# Reading the interface of a SarZ minibinder

The starting design is an 88-residue minibinder that lays two helices and their connecting loop against a mostly helical surface of the HTH-type transcriptional regulator SarZ.

Target sequence: MHVKSTDLPATAPLPLSDFLCFAVYSANLAFGRAYKPILDELGLTYPQYITIIALWEQDNQTVSGLGEKLFLESNTLTPMLKKLEAMGYLERRRDPEDERQVRVSLTKSGRRLREKSLKMDLTDATGLAPNEFAKLQEAIVTLRGNLIRSIETDE

Starting design: SPPLTYAEQVAAAQYLMAESFKLHQLALTIMAVDPDNPAVREFYDRMHEYSEAIVKAIMEQDYAEGFRILDEQADEAEEFVREYEAQQ

Co-folded model of the target and the binder:
């Protein structure tokens, strides 16, 4: 269904269940609930958890680069990284090539935590075959990019 | 009073989701700063529960209940923040 400005033909409205924003929002809440047992077992918050995963995939990242990758602001990320460092899961150090930047790396304990978490995945709970999962993930990433560009344009 | 039109229902759902999301994100921001505080963890959990209840109200097309829940969520968040800032 689509209706635009100067020529407004009669069209049937989409039911709320077909709204993409509602589907994404409610799916996000469902992910939060599904992750809770895993996060409780690991002793982590969800943002802490995805930070460990991001560093497992690419270690020795700058704080700014990590924030961009995770869509987290510095005022959220910096205290979270300090907490993870205090828990012994990562180390923060000044970038030897740019003293204004901080680099973040997993410790041995942080790597073991990620390895433990690999046995605790939600893939089966999604009910998606691997190719369906990959396609959905790609579509959501595309949607996110489009929405971010739209917000920046409307500024 | 007349029932909500379709357009009004869509607007109500979008408003409920957006405002509830902001309050949930506020809780996340506070938890990032003070993750060991049990009151902060409980606040985050409650904001998540409010957001889930709002989704349920939207699914049931009970927008009055959705707005009632959002009012409670906002009031609790305001009170928590006020008390939290006073202790800092």
């Amino acid at each position: 269904m689509h209706v635009k400005s100067t020529d407004l033909p009669a069209t049937a409205p989409l039911p709320l269940s077909d709204f993409l924003c509602f589907a994404v929002y409610s799916a996000n809440l469902a992910f939060g609930r599904a992750y809770k047992p895993i996060l409780d077992e690991l002793g982590l918050t969800y943002p802490q958890y995805i930070t460990i995963i991001a560093l497992w995939e690419q270690d020795n990242q700058t704080v700014s680069g990590l924030g961009e990758k995770l869509f987290l602001e510095s005022n959220t990320l910096t205290p979270m990284l300090k907490k993870l460092e205090a828990m012994g899961y990562l180390e923060r150090r000044r970038d030897p090539e740019d003293e204004r930047q901080v680099r973040v790396s997993l410790t041995k304990s942080g790597r073991r935590l990620r390895e433990k978490s690999l046995k605790m995945d939600l893939t089966d709970a999604t009910g998606l075959a691997p190719n369906e999962f990959a396609k959905l993930q790609e579509a959501i990433v595309t949607l996110r990019g489009n929405l971010i560009r739209s917000i920046e344009t409307d500024e | 009073s007349p029932p909500l039109t379709y357009a009004e229902q869509v607007a109500a759902a979008q408003y409920l989701m957006a405002e509830s999301f902001k309050l949930h994100q506020l809780a996340l921001t506070i938890m990032a700063v003070d993750p060991d505080n049990p009151a902060v963890r409980e606040f985050y959990d409650r904001m998540h529960e409010y957001s889930e209840a709002i989704v349920k109200a939207i699914m049931e097309q009970d927008y009055a209940e959705g707005f009632r829940i959002l009012d409670e969520q906002a009031d609790e968040a305001e009170e928590f923040v006020r008390e939290y800032e006073a202790q800092q």

In the binder's first helix, Y6, V10, A13, M17 and F21 cover a largely hydrophobic stretch of SarZ from P13 to Y25. The end of that helix and the loop reach target T45, P47, P79 and K83. The second helix runs back across target R33, L29 and F22.

All structures here are predictions, and every effect on binding is inferred from their computed interface scores, not measured. Each mutant is built on and compared with the baseline, the best design so far. Residues belong to the binder unless identified as the target's.

## 1. V33A+I58L

What happens if we trim V33 to alanine at the end of the first helix and exchange I58 for its isomer leucine in the second?

Result: The mutant scores about level with the baseline, which stays. Alanine still touches target P79, and leucine, like isoleucine, rests against target L16 and F22. Keeping the same nonpolar partners may be why the pair is tolerated.

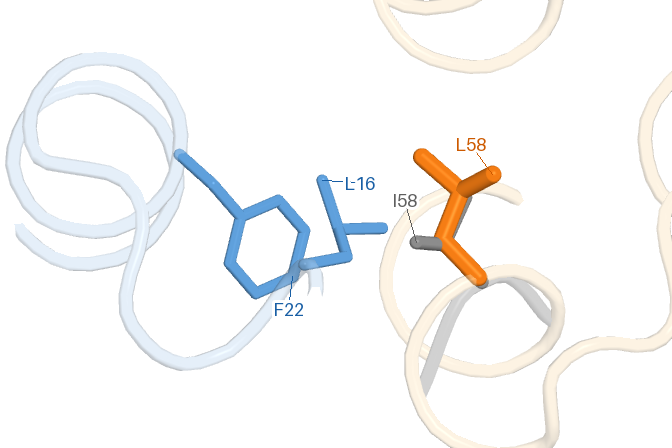
I58L beside target L16 and F22, with the old side chain gray, the new one orange and target residues blue. Here and below, any dashes link polar atoms that lie close in one sampled model; the text counts only contacts that most of the models share.

## 2. H48V

How does a small, branched valine do in place of H48 in the second helix?

Result: H48V is predicted to impair binding and is dropped. Histidine lies against target L29 and G32 and hydrogen-bonds to the backbone of that leucine. Valine's side chain is shorter and cannot make this bond, a plausible cost, although the mutant yields no reliable pose to inspect.

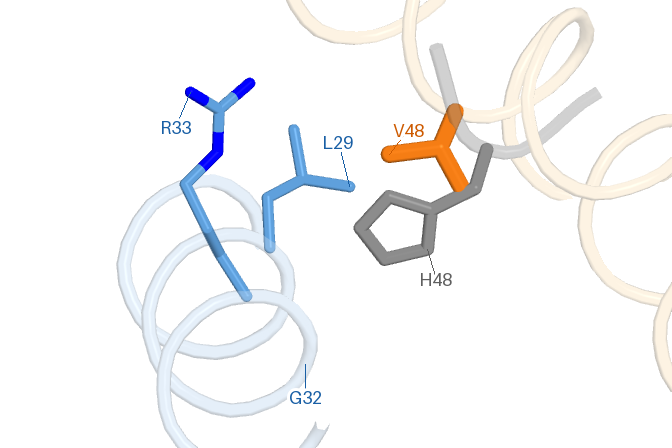
H48V with target L29, G32 and R33.

## 3. A32V+E49D

Suppose A32 in the first helix grows to valine while E49 in the second shortens to aspartate. Which way does the score go?

Result: The pair scores above the baseline, and both substitutions are carried forward. Alanine only grazes target M80, whereas valine settles against target P47 and M80. E49 has no consistent partner, but D49 forms a salt bridge with target R33. Either change, or both, could account for the gain.

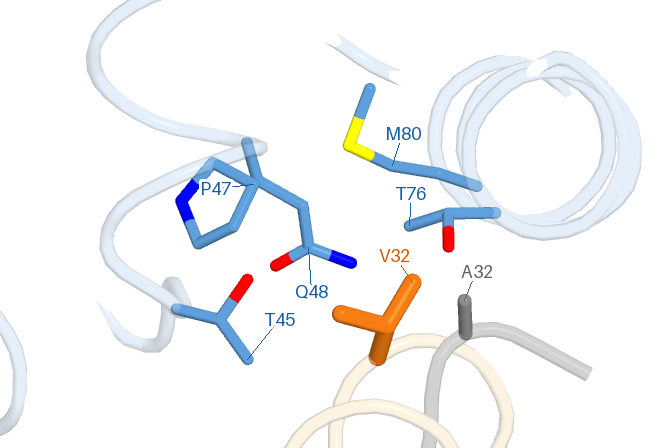
A32V among target T45, P47, Q48, T76 and M80.

## 4. M17H

What follows when M17, midway along the first helix, becomes histidine?

Result: This mutant ranks far worse, so methionine stays. Its flexible, nonpolar chain lies against the aromatic rings of target F22 and Y25. The histidine version cannot be placed with confidence; a rigid, polar ring probably suits this greasy patch poorly.

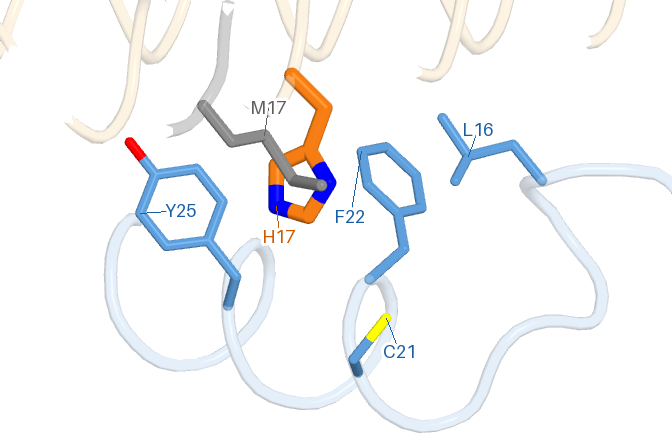
M17H near target L16, C21, F22 and Y25.

## 5. H24L

Further along the first helix, what is the effect of turning polar H24 into leucine?

Result: The score is essentially unchanged, and the baseline keeps H24. Both side chains merely brush target L29, which suggests a peripheral position. Elsewhere, H48 picks up a contact with target R33, without evident benefit.

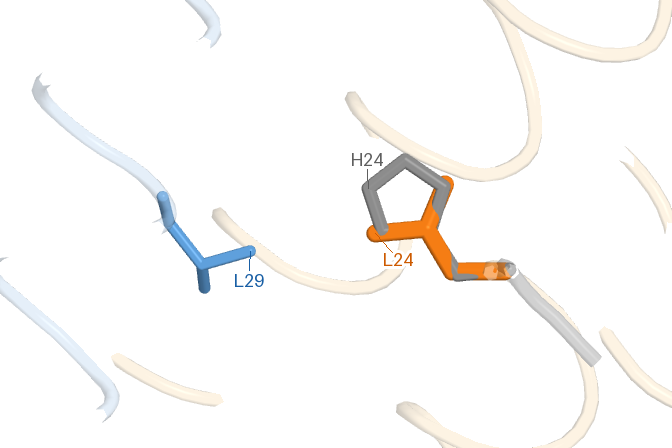
H24L next to target L29.

## 6. H24N+V32I

And if H24 becomes asparagine while V32 lengthens to isoleucine?

Result: The combination is inferior by the score and is set aside. N24 skims target L29 just as histidine does. I32 keeps target M80 but trades target P47 for T76. That shift may be the cost, though the two substitutions are not tested apart.

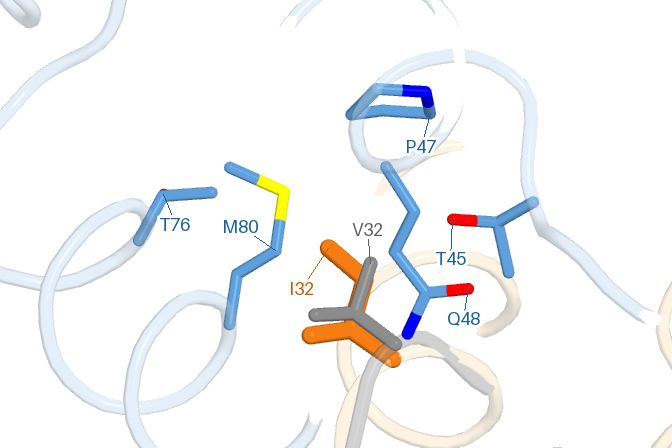
V32I with target T45, P47, Q48, T76 and M80.

## 7. Y6R+E52L

What do we get by adding a charge at Y6, early in the first helix, and removing one at E52 in the second?

Result: Together they are computed to be unfavorable, and neither is kept. Tyrosine contacts target P13 and hydrogen-bonds to the backbone of target L14, while arginine only leans on the latter. L52 touches target L29 and R33 but gives up glutamate's salt bridge to that arginine, and V55 loses target L29. Any of these losses could contribute.

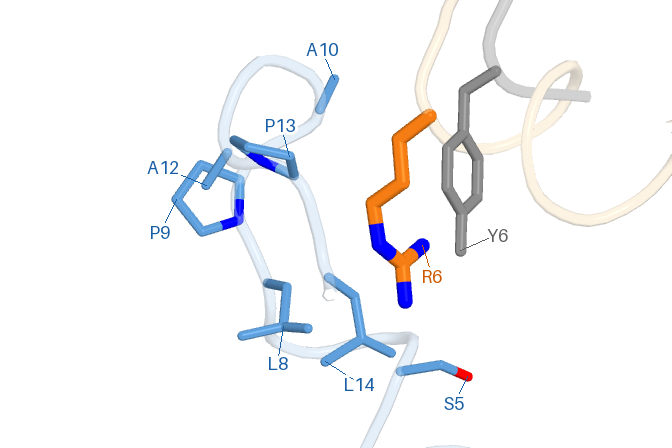
Y6R with target residues including P9, A12, P13 and L14.

## 8. I58V

Back in the second helix, valine would leave I58 one carbon smaller. What does that do?

Result: I58V scores below the baseline, so isoleucine remains. Valine still meets target F22 but no longer reaches target L16. Isoleucine and the leucine of mutant 1 span both, so reach appears to matter more than branching.

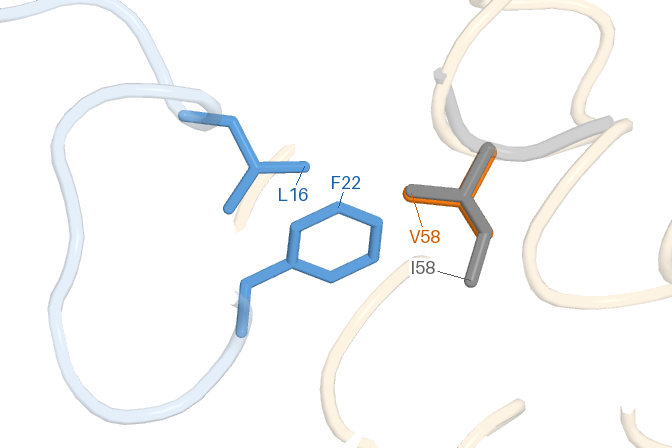
I58V against target L16 and F22.

## 9. V32L

How does leucine compare with valine at position 32?

Result: Leucine ranks worse and is not adopted. It holds target P47 and gains target T76, but lets go of target M80. As with isoleucine, the extra carbon seems to shift the packing instead of adding to it.

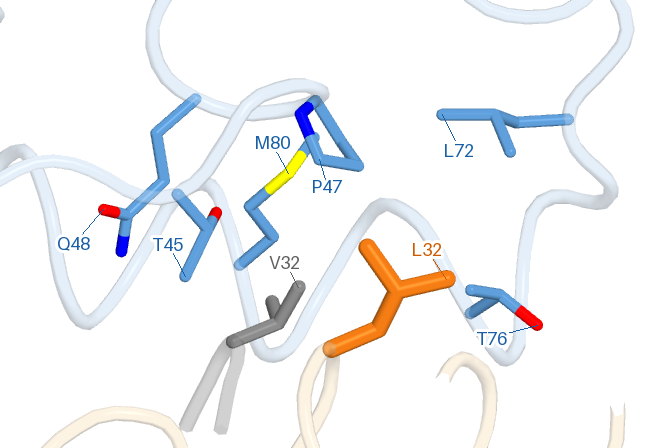
V32L amid target T45, P47, Q48, L72, T76 and M80.

## 10. F21W

What if F21 in the first helix takes on the double ring of tryptophan?

Result: F21W is predicted to improve binding and joins the baseline. Both residues lie against target Y25, so the contacts alone do not explain the gain. The broader indole may cover more of the tyrosine.

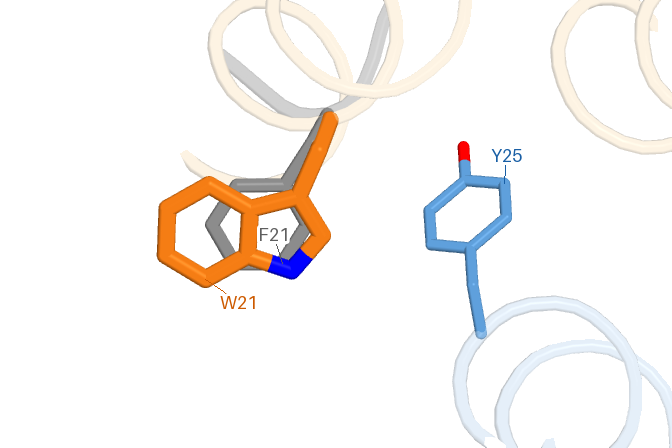
F21W beside target Y25.

## 11. V32N

Where does a polar asparagine at position 32 rank against valine?

Result: Asparagine is superior by the score and is carried forward. In the current baseline, valine touches target T45, P47 and M80, and its backbone hydrogen-bonds to target Q48. Asparagine gives up the proline, keeps the rest and adds a hydrogen bond to target T45, which binder L28 now also touches. Pairing an amide with this polar partner probably outweighs the lost packing.

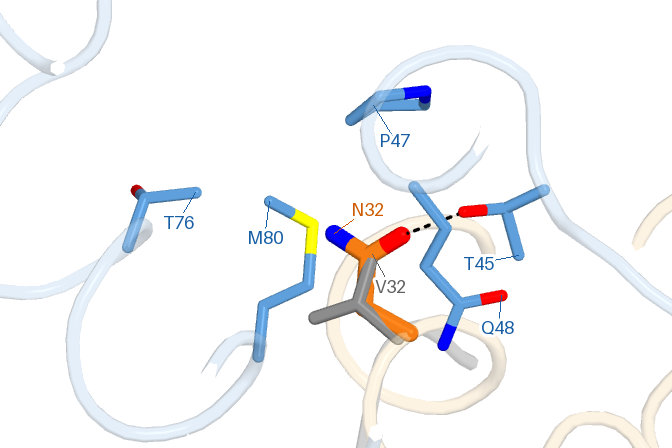
V32N among target T45, P47, Q48, T76 and M80.

## 12. D36T

In the loop, what comes of replacing acidic D36 with neutral threonine?

Result: The substitution is computed to be favorable, giving a new baseline. D36 pairs with target K83 in the starting design but by now has no stable partner. Threonine itself only grazes target G43 and M87. However, P35 gains contact with target Q48, and R41 gains a hydrogen bond to the backbone of target L39, so the benefit may come from how the loop settles.

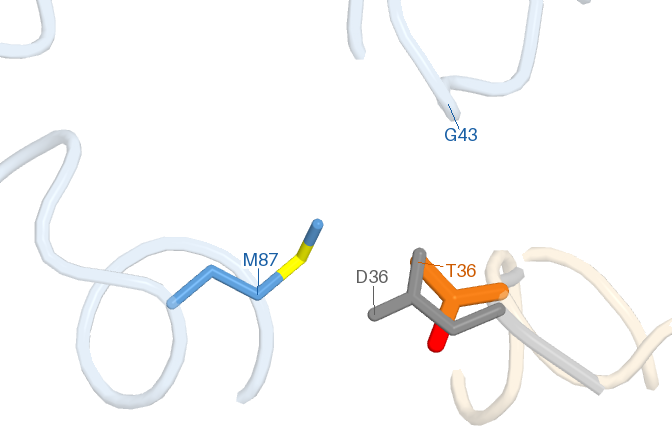
D36T near target G43 and M87.

## 13. N32Y

Tyrosine offers both a ring and a hydroxyl. How does it fare in place of N32?

Result: N32Y scores far below the baseline and is discarded. Tyrosine retains only target M80, losing the hydrogen bonds to target T45 and Q48. P35 also parts from target Q48 and M87, and R41 loses its bond to target L39. The bulky ring may push this whole end of the binder out of position.

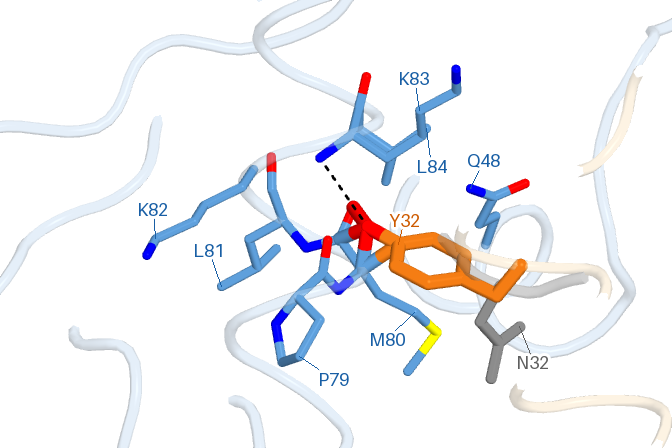
N32Y with target residues including Q48, P79, M80 and K83.

## 14. H48Y

What about tyrosine in place of H48 in the second helix?

Result: The mutant ranks worse, and histidine stays. Tyrosine preserves histidine's contacts, adds hydrogen bonds to the backbone of target G32 and R33, and presses against that arginine. These contacts do not explain the decline, a reminder that more of them need not mean a better score.

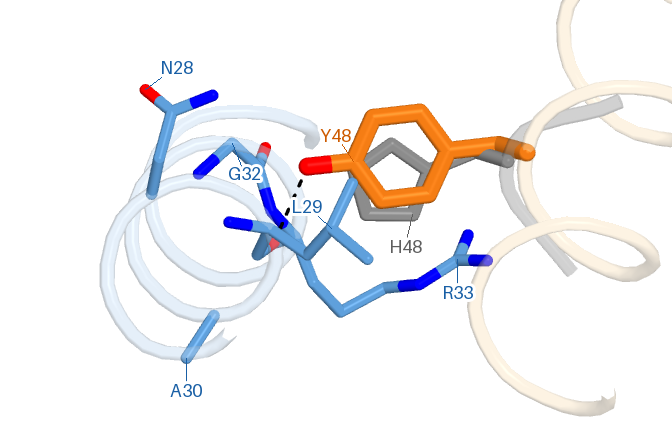
H48Y alongside target N28, L29, A30, G32 and R33.

## 15. N32S

Serine is polar like asparagine, but smaller. What does it do at position 32?

Result: N32S is predicted to impair binding, so asparagine is retained. The backbone hydrogen bond to target Q48 survives, but the contacts with target T45 and M80 disappear, and P35 loses target Q48. Serine is probably too short to reach asparagine's partners.

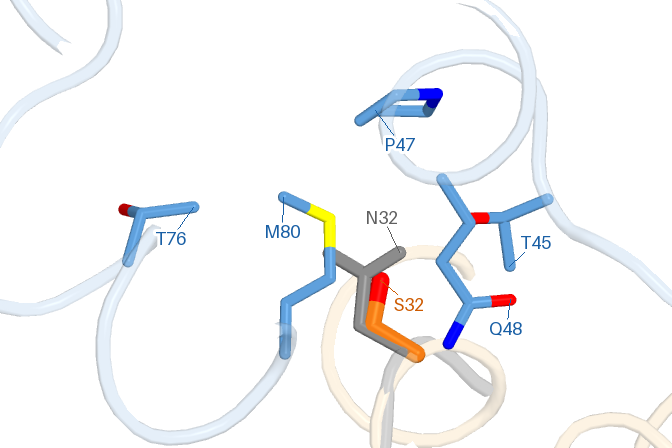
N32S with target T45, P47, Q48, T76 and M80.

## What SarZ asks of a binder

The best design overall is mutant 12, which carries F21W+A32N+D36T+E49D relative to the start. It ranks far better than the starting design, and its interface is predicted with confidence.

Final design: SPPLTYAEQVAAAQYLMAESWKLHQLALTIMNVDPTNPAVREFYDRMHDYSEAIVKAIMEQDYAEGFRILDEQADEAEEFVREYEAQQ

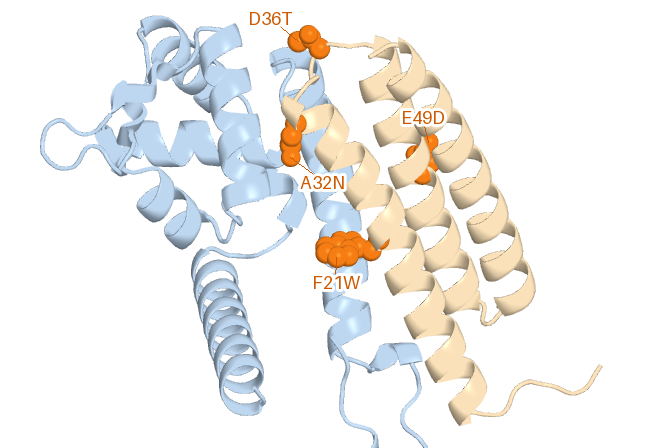
The final complex, with SarZ pale blue, the binder pale orange and side chains that differ from the start as orange spheres.

The predictions favor nonpolar cover over target L16, F22 and Y25: methionine at binder position 17, tryptophan at 21, and a side chain with isoleucine's reach at 58. At position 32 they favor asparagine, which hydrogen-bonds to target T45 while touching target M80. In the neighboring loop they prefer threonine to aspartate at 36.

Polar contacts complete the modelled interface. Y6, R41 and H48 hydrogen-bond to the target's backbone. D49 and E52 pair with target R33, D45 with target K36, and R41 with target D40, though no mutant isolates these salt bridges.

The predictions argue against histidine at 17, valine at 58, valine or tyrosine at 48, and Y6R+E52L as a pair. At position 32, they disfavor serine, leucine and especially tyrosine.